# Mutating an antibody Fv against a DUF771 protein

The target is a DUF771 domain-containing protein from Brochothrix thermosphacta.

Target sequence: METEIEERLERIEERLKTIENMLKRQNLNNMTNWTVKDLAESTGRSTKYIKDRLVNNEVFMPKLESDGVVIYPEGVGGAININTKKMLHFIEENHSKIFGREVYK

Starting Fv, with heavy chain (HC) and light chain (LC) each numbered sequentially: VH: QVQLQQSGPEDVKPGASVKISCKASGYSFIRRGATFNWVKQSPGKGLEWLAHIYITRFVEYNPSLKSRATLTVDKSSSTVYLELRSLTSEDSSVYYCARTRYLPSGEYSNYWGQGTTVTVSS VL: DIVMTQTPSSLPVSLGDQASISCRSSQSLLFFDGDEELEWYLQKPGQSPKLLIYKVSNRFSGVPDRFSGSGSGTDFTLKISRVEAEDLGIYYCFQDAFDPETFGAGTKLELK

Folding the sequences together gives this model.
């Protein structure tokens, strides 16, 4: 009786955590513009990973800028502005090139 | 090989400003994706990351600088600058610049300057 | 800020000993798909820091294979299989996964 109740509470807590994570991701995807931190959070990667592999990567950076996916600062201290919809589309079309870890096996 | 050459020692008074340079030679400066970092080391203490700047001029600062710092880049001279304002004795340190870059091959590039000693004396 | 806790603060050794240095982060550095931004540096007296290990376990170019990094999440270790005189100095762990980037306080590797 007590053990069954505790097991049910544990399952409820796990489901709540899952729902909370899903809601966090949904809120991020509804934003019109992202920072680098928002993009990192959306992909589950660190900000360093995202900067190195995508936003400041010399393979992608020219197209990200020319297509207006990312607006890079012209002056010192300016912020990177990421168009959420365009970036999600870019990631979808270039997923393996951005996140391809197949080189390691 | 890539080398980072920093400006010479600075002796300044409290409340003054200082501007430290870090000049890159070789291929390191003009490549996209390169990041220049500034790291502080107080006498007898460890390392503290201060700021970094990308070649695109995107800059991030450690909040510990309390908006007293400015990073700039001069592409024509391949030089990155750290300006520190409103100096106190706690700013007396060695300041390192370091260049990092994620290469297209997946390799990591990491080079450090020789350090610049700043002494703030009243 | 992410706190990086190194132990020990000082590690006396004899040449030829194995050395082991621990680094713990106040939050997990492990992100999706093995993304884990943890580095190890060595600073010798009067010199700039030198990168030894990046992304937990990758030896940087020119670093001898007696150096190895391991760990995951919050708990990381740098090992030196046989300490040589050129290995003496202060070792720092460094996280670049969260802003601002932070170093550990350092571990001094010194002769007994």
């Amino acid at each position: 009786m007590e053990t069954e109740i505790e097991e049910r509470l544990e399952r409820i807590e796990e489901r709540l955590k899952t729902i909370e994570n899903m809601l966090k991701r949904q809120n991020l995807n509804n934003m019109t513009n992202w920072t680098v931190k928002d993009l990192a959070e959306s992909t589950g990667r660190s900000t360093k990973y995202i900067k190195d592999r995508l936003v400041n990567n010399e393979v992608f950076m020219p197209k990200l800028e020319s297509d207006g996916v990312v607006i890079y600062p012209e002056g010192v201290g300016g912020a990177i502005n990421i168009n959420t919809k365009k970036m999600l589309h870019f990631i979808e079309e270039n997923h393996s090139k951005i996140f391809g870890r197949e080189v390691y096996k | 090989q890539v080398q980072l050459q920093q400006s010479g020692p600075e002796d300044v008074k409290p409340g003054a400003s200082v501007k430290i340079s870090c000049k890159a030679s070789g291929y390191s400066f003009i490549r996209r994706g390169a990041t220049f970092n500034w790291v502080k080391q107080s006498p007898g203490k460890g390392l503290e990351w201060l700021a970094h700047i990308y070649i695109t001029r995107f800059v991030e600062y450690n909040p510990s600088l309390k908006s007293r710092a400015t990073l700039t880049v001069d592409k024509s001279s391949s030089t990155v600058y750290l300006e520190l304002r409103s100096l106190t004795s706690e700013d007396s340190s060695v300041y390192y610049c370091a260049r990092t870059r994620y290469l297209p091959s997946g390799e990591y590039s990491n080079y450090w300057g020789q350090g610049t000693t700043v002494t703030v004396s009243s | 800020d992410i706190v990086m806790t190194q132990t020990p603060s000082s590690l006396p050794v004899s040449l030829g000993d194995q050395a082991s240095i621990s680094c713990r982060s106040s939050q997990s550095l492990l992100f999706f798909d093995g993304d884990e931004e943890l580095e190890w540096y060595l600073q010798k007296p009067g010199q700039s820091p030198k990168l030894l290990i990046y992304k937990v376990s990758n030896r940087f170019s020119g670093v001898p294979d007696r150096f190895s990094g391991s760990g995951s999440g919050t708990d990381f270790t740098l090992k030196i299989s046989r300490v040589e005189a050129e290995d003496l100095g202060i070792y720092y762990c460094f996280q670049d996964a969260f802003d601002p980037e932070t170093f550990g306080a350092g571990t001094k590797l010194e002769l007994k």

Structures and binding changes are computed, not measured, and outcomes reflect how a structure prediction model rates each variant's interface.

## Round 1

HC p.Phe58Asp, LC p.Asp35Glu and LC p.Glu37Tyr together rank lower than the starting design, which remains the current lead. In that design, HC Phe58 in CDR-H2 rests against target Pro73 and Ile80. In CDR-L1, LC Asp35 hydrogen-bonds to target Ser46, and LC Glu37 lies against target Lys48. The variant cannot be placed reliably, so we cannot tell which substitution matters.

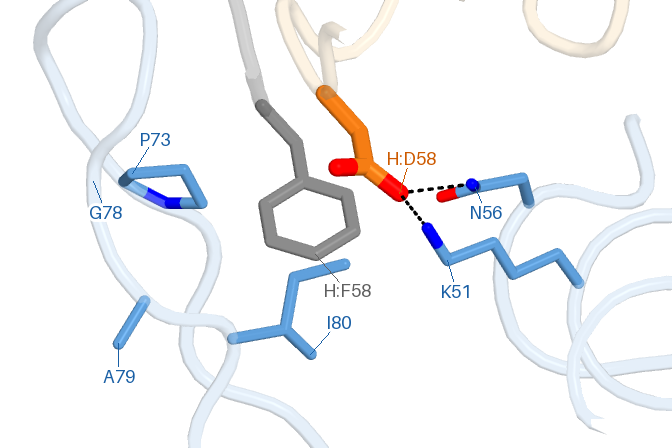
HC p.Phe58Asp is shown near target Lys51, Pro73 and Ile80, with the old side chain gray, the new one orange and target residues blue. Throughout, dashed lines are the polar contacts of just the one model drawn; a bond that most other predictions lack is treated as absent in the text.

## Round 2

Combining HC p.Arg31Asn, HC p.Arg32Leu and HC p.Tyr54Leu is computed to be strongly unfavorable. In the current lead's CDR-H1, Arg31 grazes target Glu58, and Arg32 lies across target Glu58 and Met61. HC Tyr54 in CDR-H2 meets target Lys51 and Asn56. Removing two positive charges near a glutamate could be costly, as could losing the aromatic ring, but there is no dependable pose to check.

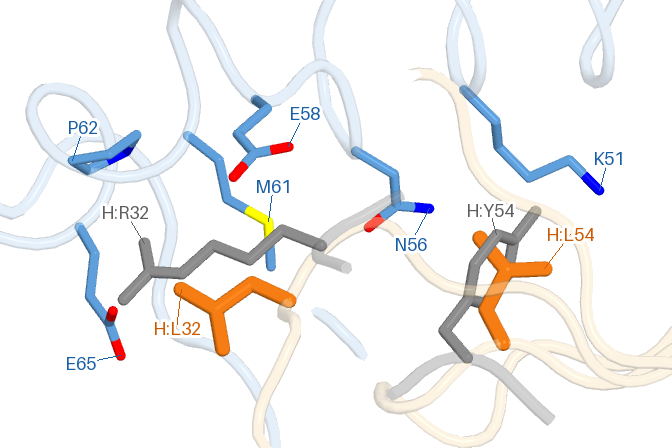
HC p.Arg32Leu and HC p.Tyr54Leu appear with target Lys51, Asn56, Glu58 and Met61.

## Round 3

With HC p.Tyr102Arg, LC p.Phe32Tyr and LC p.Gly34Lys, the design ranks lower. HC Tyr102 in CDR-H3 sits against target Asp52 and Arg53, hydrogen-bonding to the latter. LC Phe32 pairs its backbone with target Gly44, while LC Gly34 has no consistent partner. The new arrangement is uncertain, though added positive charge may suit neither loop, since they face target Arg53 and Arg45.

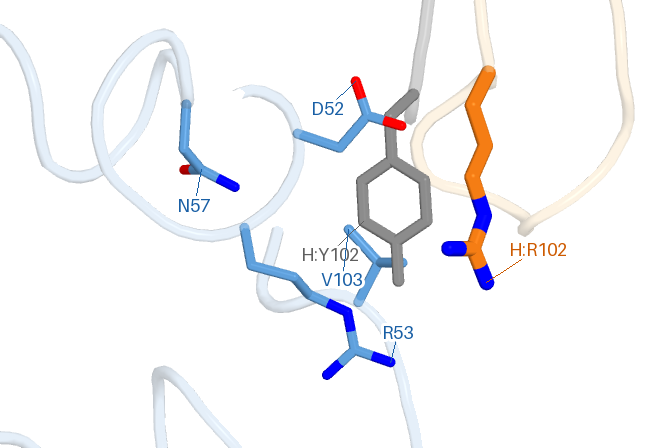
HC p.Tyr102Arg is drawn beside target Asp52 and Arg53.

## Round 4

The variant carrying HC p.Pro104Phe, LC p.Asp33Ser and LC p.Asp96Ile ranks far lower. In the current lead, HC Pro104 in CDR-H3 contacts target Glu58, LC Asp33 forms a salt bridge with target Arg45, and LC Asp96 in CDR-L3 forms another with target Lys48. Neither serine nor isoleucine can keep an ion pair, a plausible cost, although the model offers no trustworthy pose.

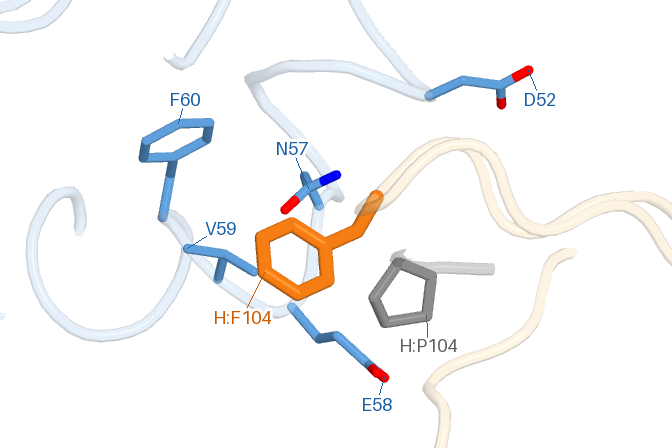
HC p.Pro104Phe is overlaid on the earlier design's pose, near target Asn57, Glu58 and Val59.

## Round 5

HC p.Val59Leu, LC p.Asp33Trp and LC p.Asp96Tyr are computed to be very unfavorable as a set. HC Val59 in CDR-H2 only brushes target Val76 and Gly77. The two LC aspartates that pair with target Arg45 and Lys48 now give way to bulky aromatics, whose placement is unresolved. The parallel with round 4 suggests that lost charge matters, without isolating either position.

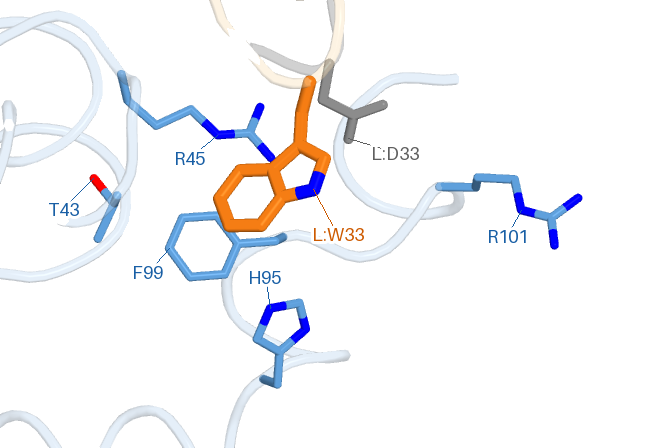
LC p.Asp33Trp is shown with target Thr43, Arg45 and Phe99.

## Round 6

Introducing HC p.Thr56Phe, HC p.Phe58Arg and HC p.Tyr108Trp gives a design that ranks lower. HC Thr56 in CDR-H2 lightly touches target Asn56, Met61, Tyr72 and Pro73, and HC Phe58 covers target Pro73 and Ile80. HC Tyr108 in CDR-H3 hydrogen-bonds to target Lys48. All three replacements are longer or bulkier and may crowd the interface, though without a reliable pose this is conjecture.

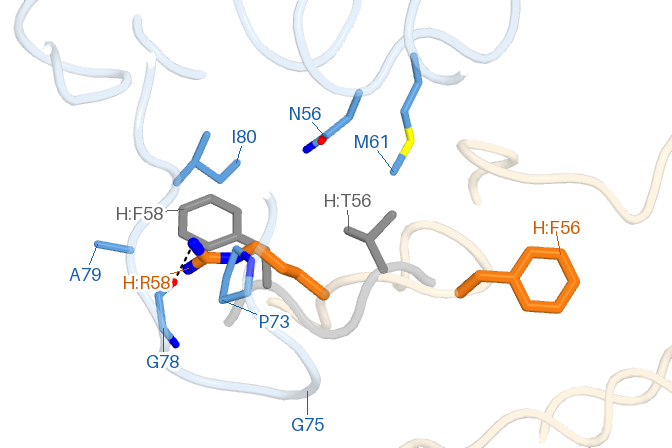
HC p.Phe58Arg and HC p.Thr56Phe appear among target Asn56, Met61, Pro73 and Ile80.

## Round 7

Next come HC p.Arg101Pro, LC p.Phe32Tyr and LC p.Asp35Asn, and the result ranks much lower. HC Arg101 in CDR-H3 forms a salt bridge with target Glu58, while the two LC residues engage the target loop from Gly44 to Ser46. Proline removes the arginine's charge and restricts the backbone, so it is a reasonable suspect, but the variant's contacts cannot be established.

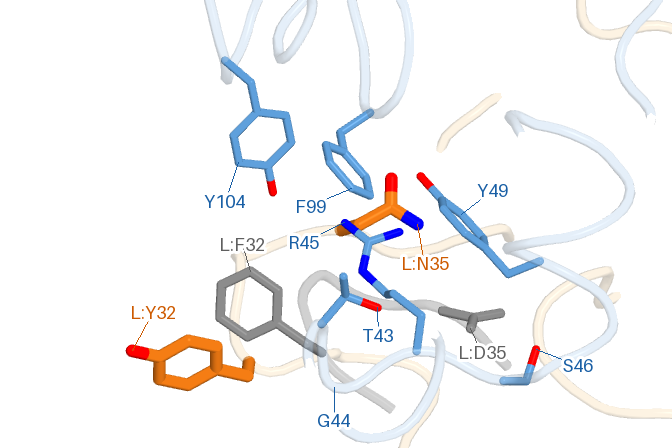
LC p.Phe32Tyr and LC p.Asp35Asn are drawn with target Gly44, Arg45, Ser46 and Tyr49.

## Round 8

HC p.Arg31Lys with HC p.Phe58Pro and LC p.Asp35Pro is computed to be highly unfavorable. Lysine preserves the charge near target Glu58. The prolines, however, remove the ring that meets target Pro73 and Ile80 and the carboxylate beside target Ser46. They might also distort CDR-H2 and CDR-L1, though the predicted complex is too uncertain to show this.

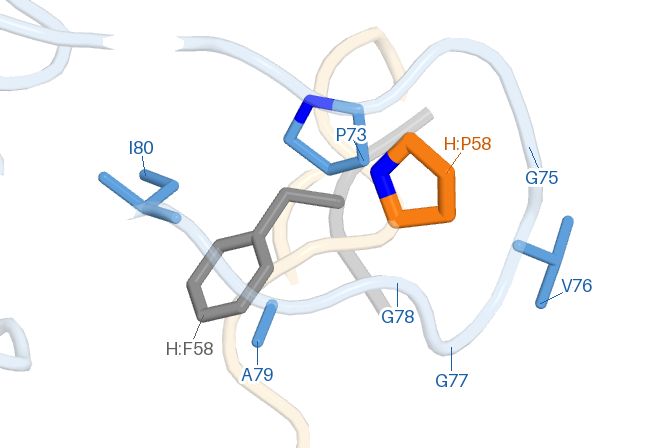
HC p.Phe58Pro is shown beside target Pro73 and Gly75 through Ile80.

## Round 9

After HC p.Tyr61Ile, LC p.Ala97Tyr and LC p.Asp99Asn, the Fv ranks far below the current lead. HC Tyr61 in CDR-H2 skims target Val76. In CDR-L3, LC Ala97 grazes target Ser46 and Thr47, and LC Asp99 pairs with target Lys51. Tyrosine may be too large for the alanine's place, and asparagine gives up a charge, but no clear pose distinguishes these explanations.

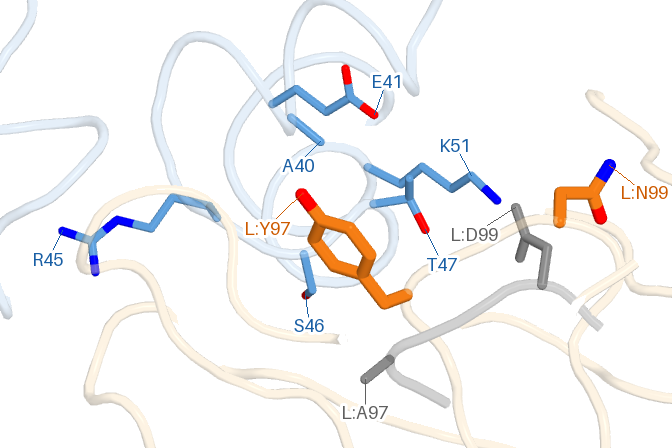
LC p.Ala97Tyr and LC p.Asp99Asn appear with target Ser46, Thr47 and Lys51.

## Round 10

The combination of HC p.Arg32Asp, LC p.Gly34Asp and LC p.Asp96Glu ranks lower, leaving the starting design as the current lead. It reverses the HC charge next to target Glu58, adds an acid at an LC position without a steady partner, and lengthens the side chain paired with target Lys48. The new contacts are unknown, but repulsion from target Glu58 is one possibility.

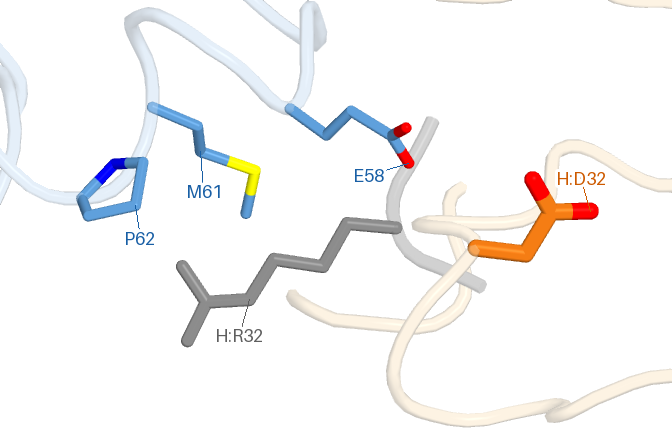
HC p.Arg32Asp is superimposed on the earlier design's pose, with target Glu58, Met61 and Pro62.

## Round 11

With HC p.Arg32Ser, HC p.Val59Ser and LC p.Asp33Glu, the design ranks higher and becomes the current lead. HC Ser32 gives up the arginine's packing and only grazes target Glu58, while LC Glu33 keeps the salt bridge to target Arg45. Where valine made glancing contact, HC Ser59 hydrogen-bonds to the backbone of target Gly77 and Gly78.

Nearby, HC Arg57 gains hydrogen bonds to the target backbone at Gly75 and Gly78, and HC Thr56 settles against target Tyr72. Some contacts go, including HC Phe58 with target Pro73 and LC Asp35 with the backbone of target Ser46. A small polar residue plausibly suits the exposed backbone of a glycine-rich loop, although the gain belongs to the three mutations jointly.

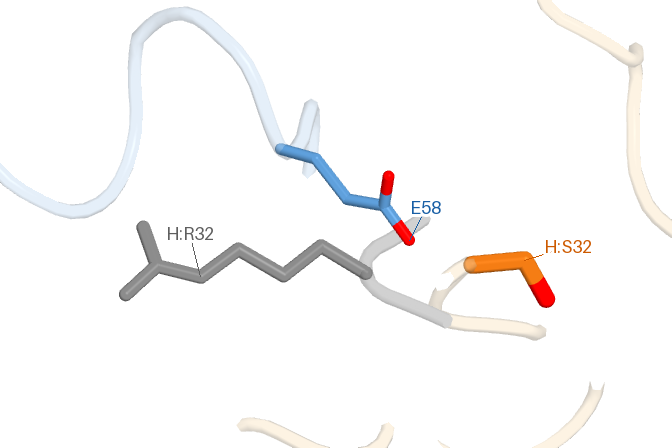
HC p.Arg32Ser is shown near target Glu58, with the old binder laid onto the new pose.

## Round 12

Adding HC p.Phe58Asp, HC p.Tyr102Asp and LC p.Phe32Ser is computed to be strongly favorable, and all three are carried forward. Going into this round, HC Phe58 lies against target Val36, Lys51, Ala79 and Ile80. Aspartate retains contact with target Ile80 while forming a salt bridge to target Lys51 and a hydrogen bond to target Asn56. That lysine also gains a hydrogen bond from HC His52, but loses its bridges to HC Glu60 and LC Asp99.

HC Asp102 replaces a now loosely engaged tyrosine and pairs with target Arg53, despite sitting near the like charge of target Asp52. LC Ser32, like the phenylalanine, only brushes target Gly44. Better charge pairing may explain the gain. HC p.Phe58Asp was also in the lower-ranking set of round 1, so the accompanying mutations or the background evidently matter.

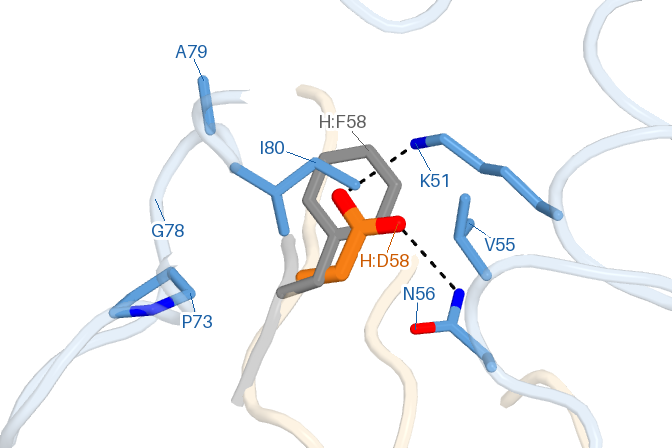
HC p.Phe58Asp is drawn with target Lys51, Asn56 and Ile80.

## Round 13

HC p.Arg31Lys, HC p.Gly33Ser and LC p.Asp99Glu together rank higher, giving a new current lead. HC Lys31 stays at the fringe of target Glu58. In CDR-H1, HC Ser33 keeps glycine's backbone hydrogen bond to that glutamate, adds one through its hydroxyl, and pairs its backbone with target Asn56.

Whereas LC Asp99 only skimmed target Thr47, Glu99 lies against it and restores the salt bridge to target Lys51, presumably through its extra reach. LC Ser32 also gains a hydrogen bond to the backbone of target Gly44. Any of these could contribute.

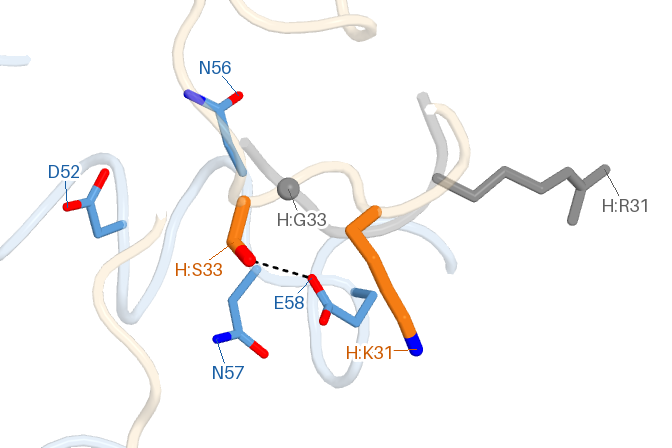
HC p.Gly33Ser and HC p.Arg31Lys appear beside target Asn56, Asn57 and Glu58.

## Round 14

The variant with HC p.Arg57Asp, HC p.Asp58Ile and LC p.Glu33His ranks far lower and is set aside. HC Arg57 runs along target Pro73 to Gly75 and hydrogen-bonds to that loop's backbone, whereas Asp57 holds no stable contact, perhaps being too short or repelled by target Glu74. HC Ile58 touches target Asn56 and Met61 but lacks the aspartate's polar bonds to target Lys51 and Asn56. LC His33 preserves the contacts with target Gly44 and Arg45. The pose shifts, and HC Ser32 and Ser33 lose hydrogen bonds to the target backbone, suggesting that trouble in CDR-H2 spreads to CDR-H1.

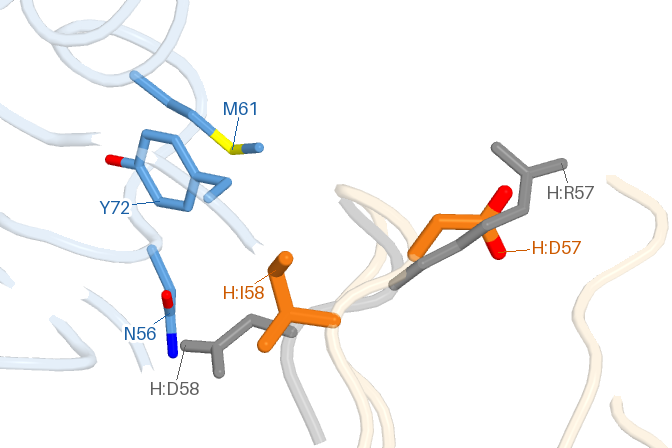
HC p.Asp58Ile and HC p.Arg57Asp are shown with target Asn56, Met61 and Tyr72, the old binder overlaid on the new pose.

## Round 15

Together, HC p.Asp58Thr, HC p.Tyr108Trp and LC p.Ser32Glu are computed to be strongly unfavorable, so the current lead stands. HC Thr58 still hydrogen-bonds to target Asn56 and touches target Ile80, but the bridge to target Lys51 is gone. HC Trp108 loses the tyrosine's contact with target Lys48. LC Glu32 trades a hydrogen bond to target Gly44 for a salt bridge with target Arg25. CDR-H2 also loosens at target Pro73, Gly77 and Gly78, and the new ion pair apparently cannot compensate.

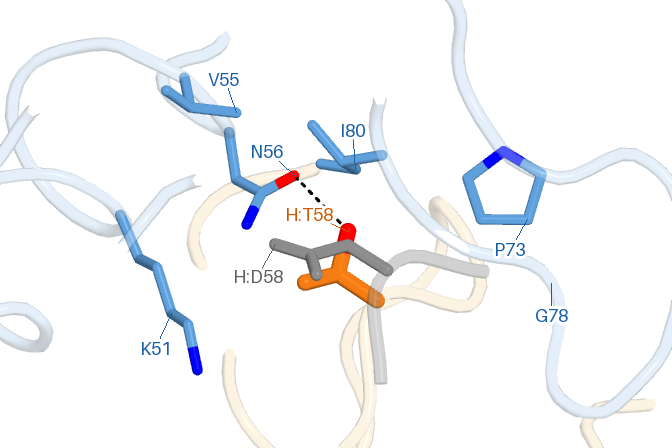
HC p.Asp58Thr is drawn among target Lys51, Asn56 and Ile80.

## Round 16

Introducing HC p.Thr56Trp, HC p.Pro104His and LC p.Glu37Gln gives a design that ranks much lower and is not kept. HC Trp56 still meets target Asn56 and Met61, but loses threonine's hydrogen bond to the asparagine and its contact with target Tyr72. HC His104 leaves the proline's place against target Arg53 and Tyr104 and merely grazes target Glu58 and Val59. LC Gln37 loses contact with target Lys48. The Fv shifts and CDR-H1 sheds hydrogen bonds, possibly because the larger side chains do not fit the previous pose.

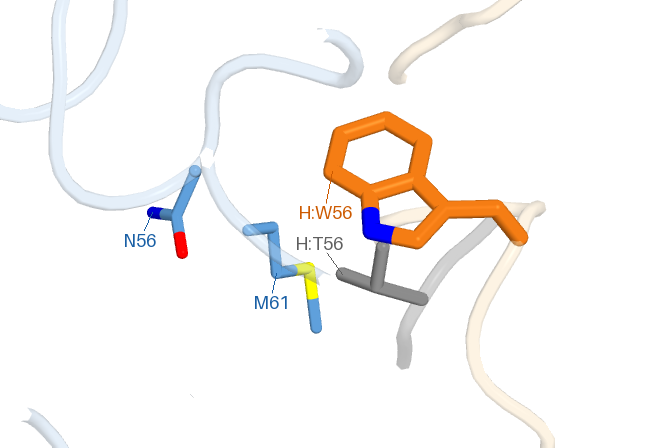
HC p.Thr56Trp appears near target Asn56 and Met61, with the old binder superimposed on the new pose.

## The final design and what the target wants

The best design is that of round 13, which ranks far higher than the start and has a confidently predicted interface. Its HC carries p.Arg31Lys, p.Arg32Ser, p.Gly33Ser, p.Phe58Asp, p.Val59Ser and p.Tyr102Asp, and its LC carries p.Phe32Ser, p.Asp33Glu and p.Asp99Glu.

Final sequences: VH: QVQLQQSGPEDVKPGASVKISCKASGYSFIKSSATFNWVKQSPGKGLEWLAHIYITRDSEYNPSLKSRATLTVDKSSSTVYLELRSLTSEDSSVYYCARTRDLPSGEYSNYWGQGTTVTVSS VL: DIVMTQTPSSLPVSLGDQASISCRSSQSLLFSEGDEELEWYLQKPGQSPKLLIYKVSNRFSGVPDRFSGSGSGTDFTLKISRVEAEDLGIYYCFQDAFEPETFGAGTKLELK

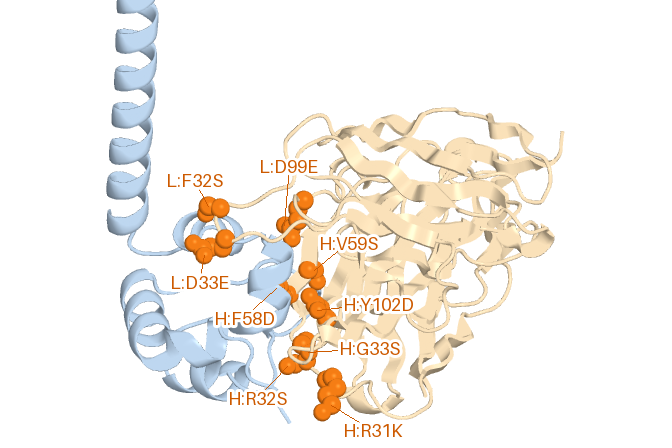
The whole final complex shows the target in pale blue and the binder in pale orange, with side chains that differ from the start as orange spheres.

The predictions favor well-placed charges, although no mutation was tested alone. Target Lys51 takes the carboxylates of HC Asp58 and LC Glu99, plus a hydrogen bond from HC His52. Target Lys48 pairs with LC Asp96, flanked by LC Glu37 and HC Tyr108, while target Glu58 pairs with a base, HC Arg101.

They also favor small polar side chains against exposed target backbone: HC Ser32 and Ser33 at target Asn56 and Glu58, HC Ser59 at target Gly77 and Gly78, and LC Ser32 at target Gly44. Compact HC Thr56 fits against target Asn56, Met61 and Tyr72, long HC Arg57 follows target Pro73 to Gly75, and HC Pro104 rests on target Arg53 and Tyr104.

The lower-ranking combinations suggest what to avoid: neutralizing the partners of the two target lysines, reversing the charge at HC 57, adding bulk at HC 56, 104 or 108, and putting new prolines into the contacting loops.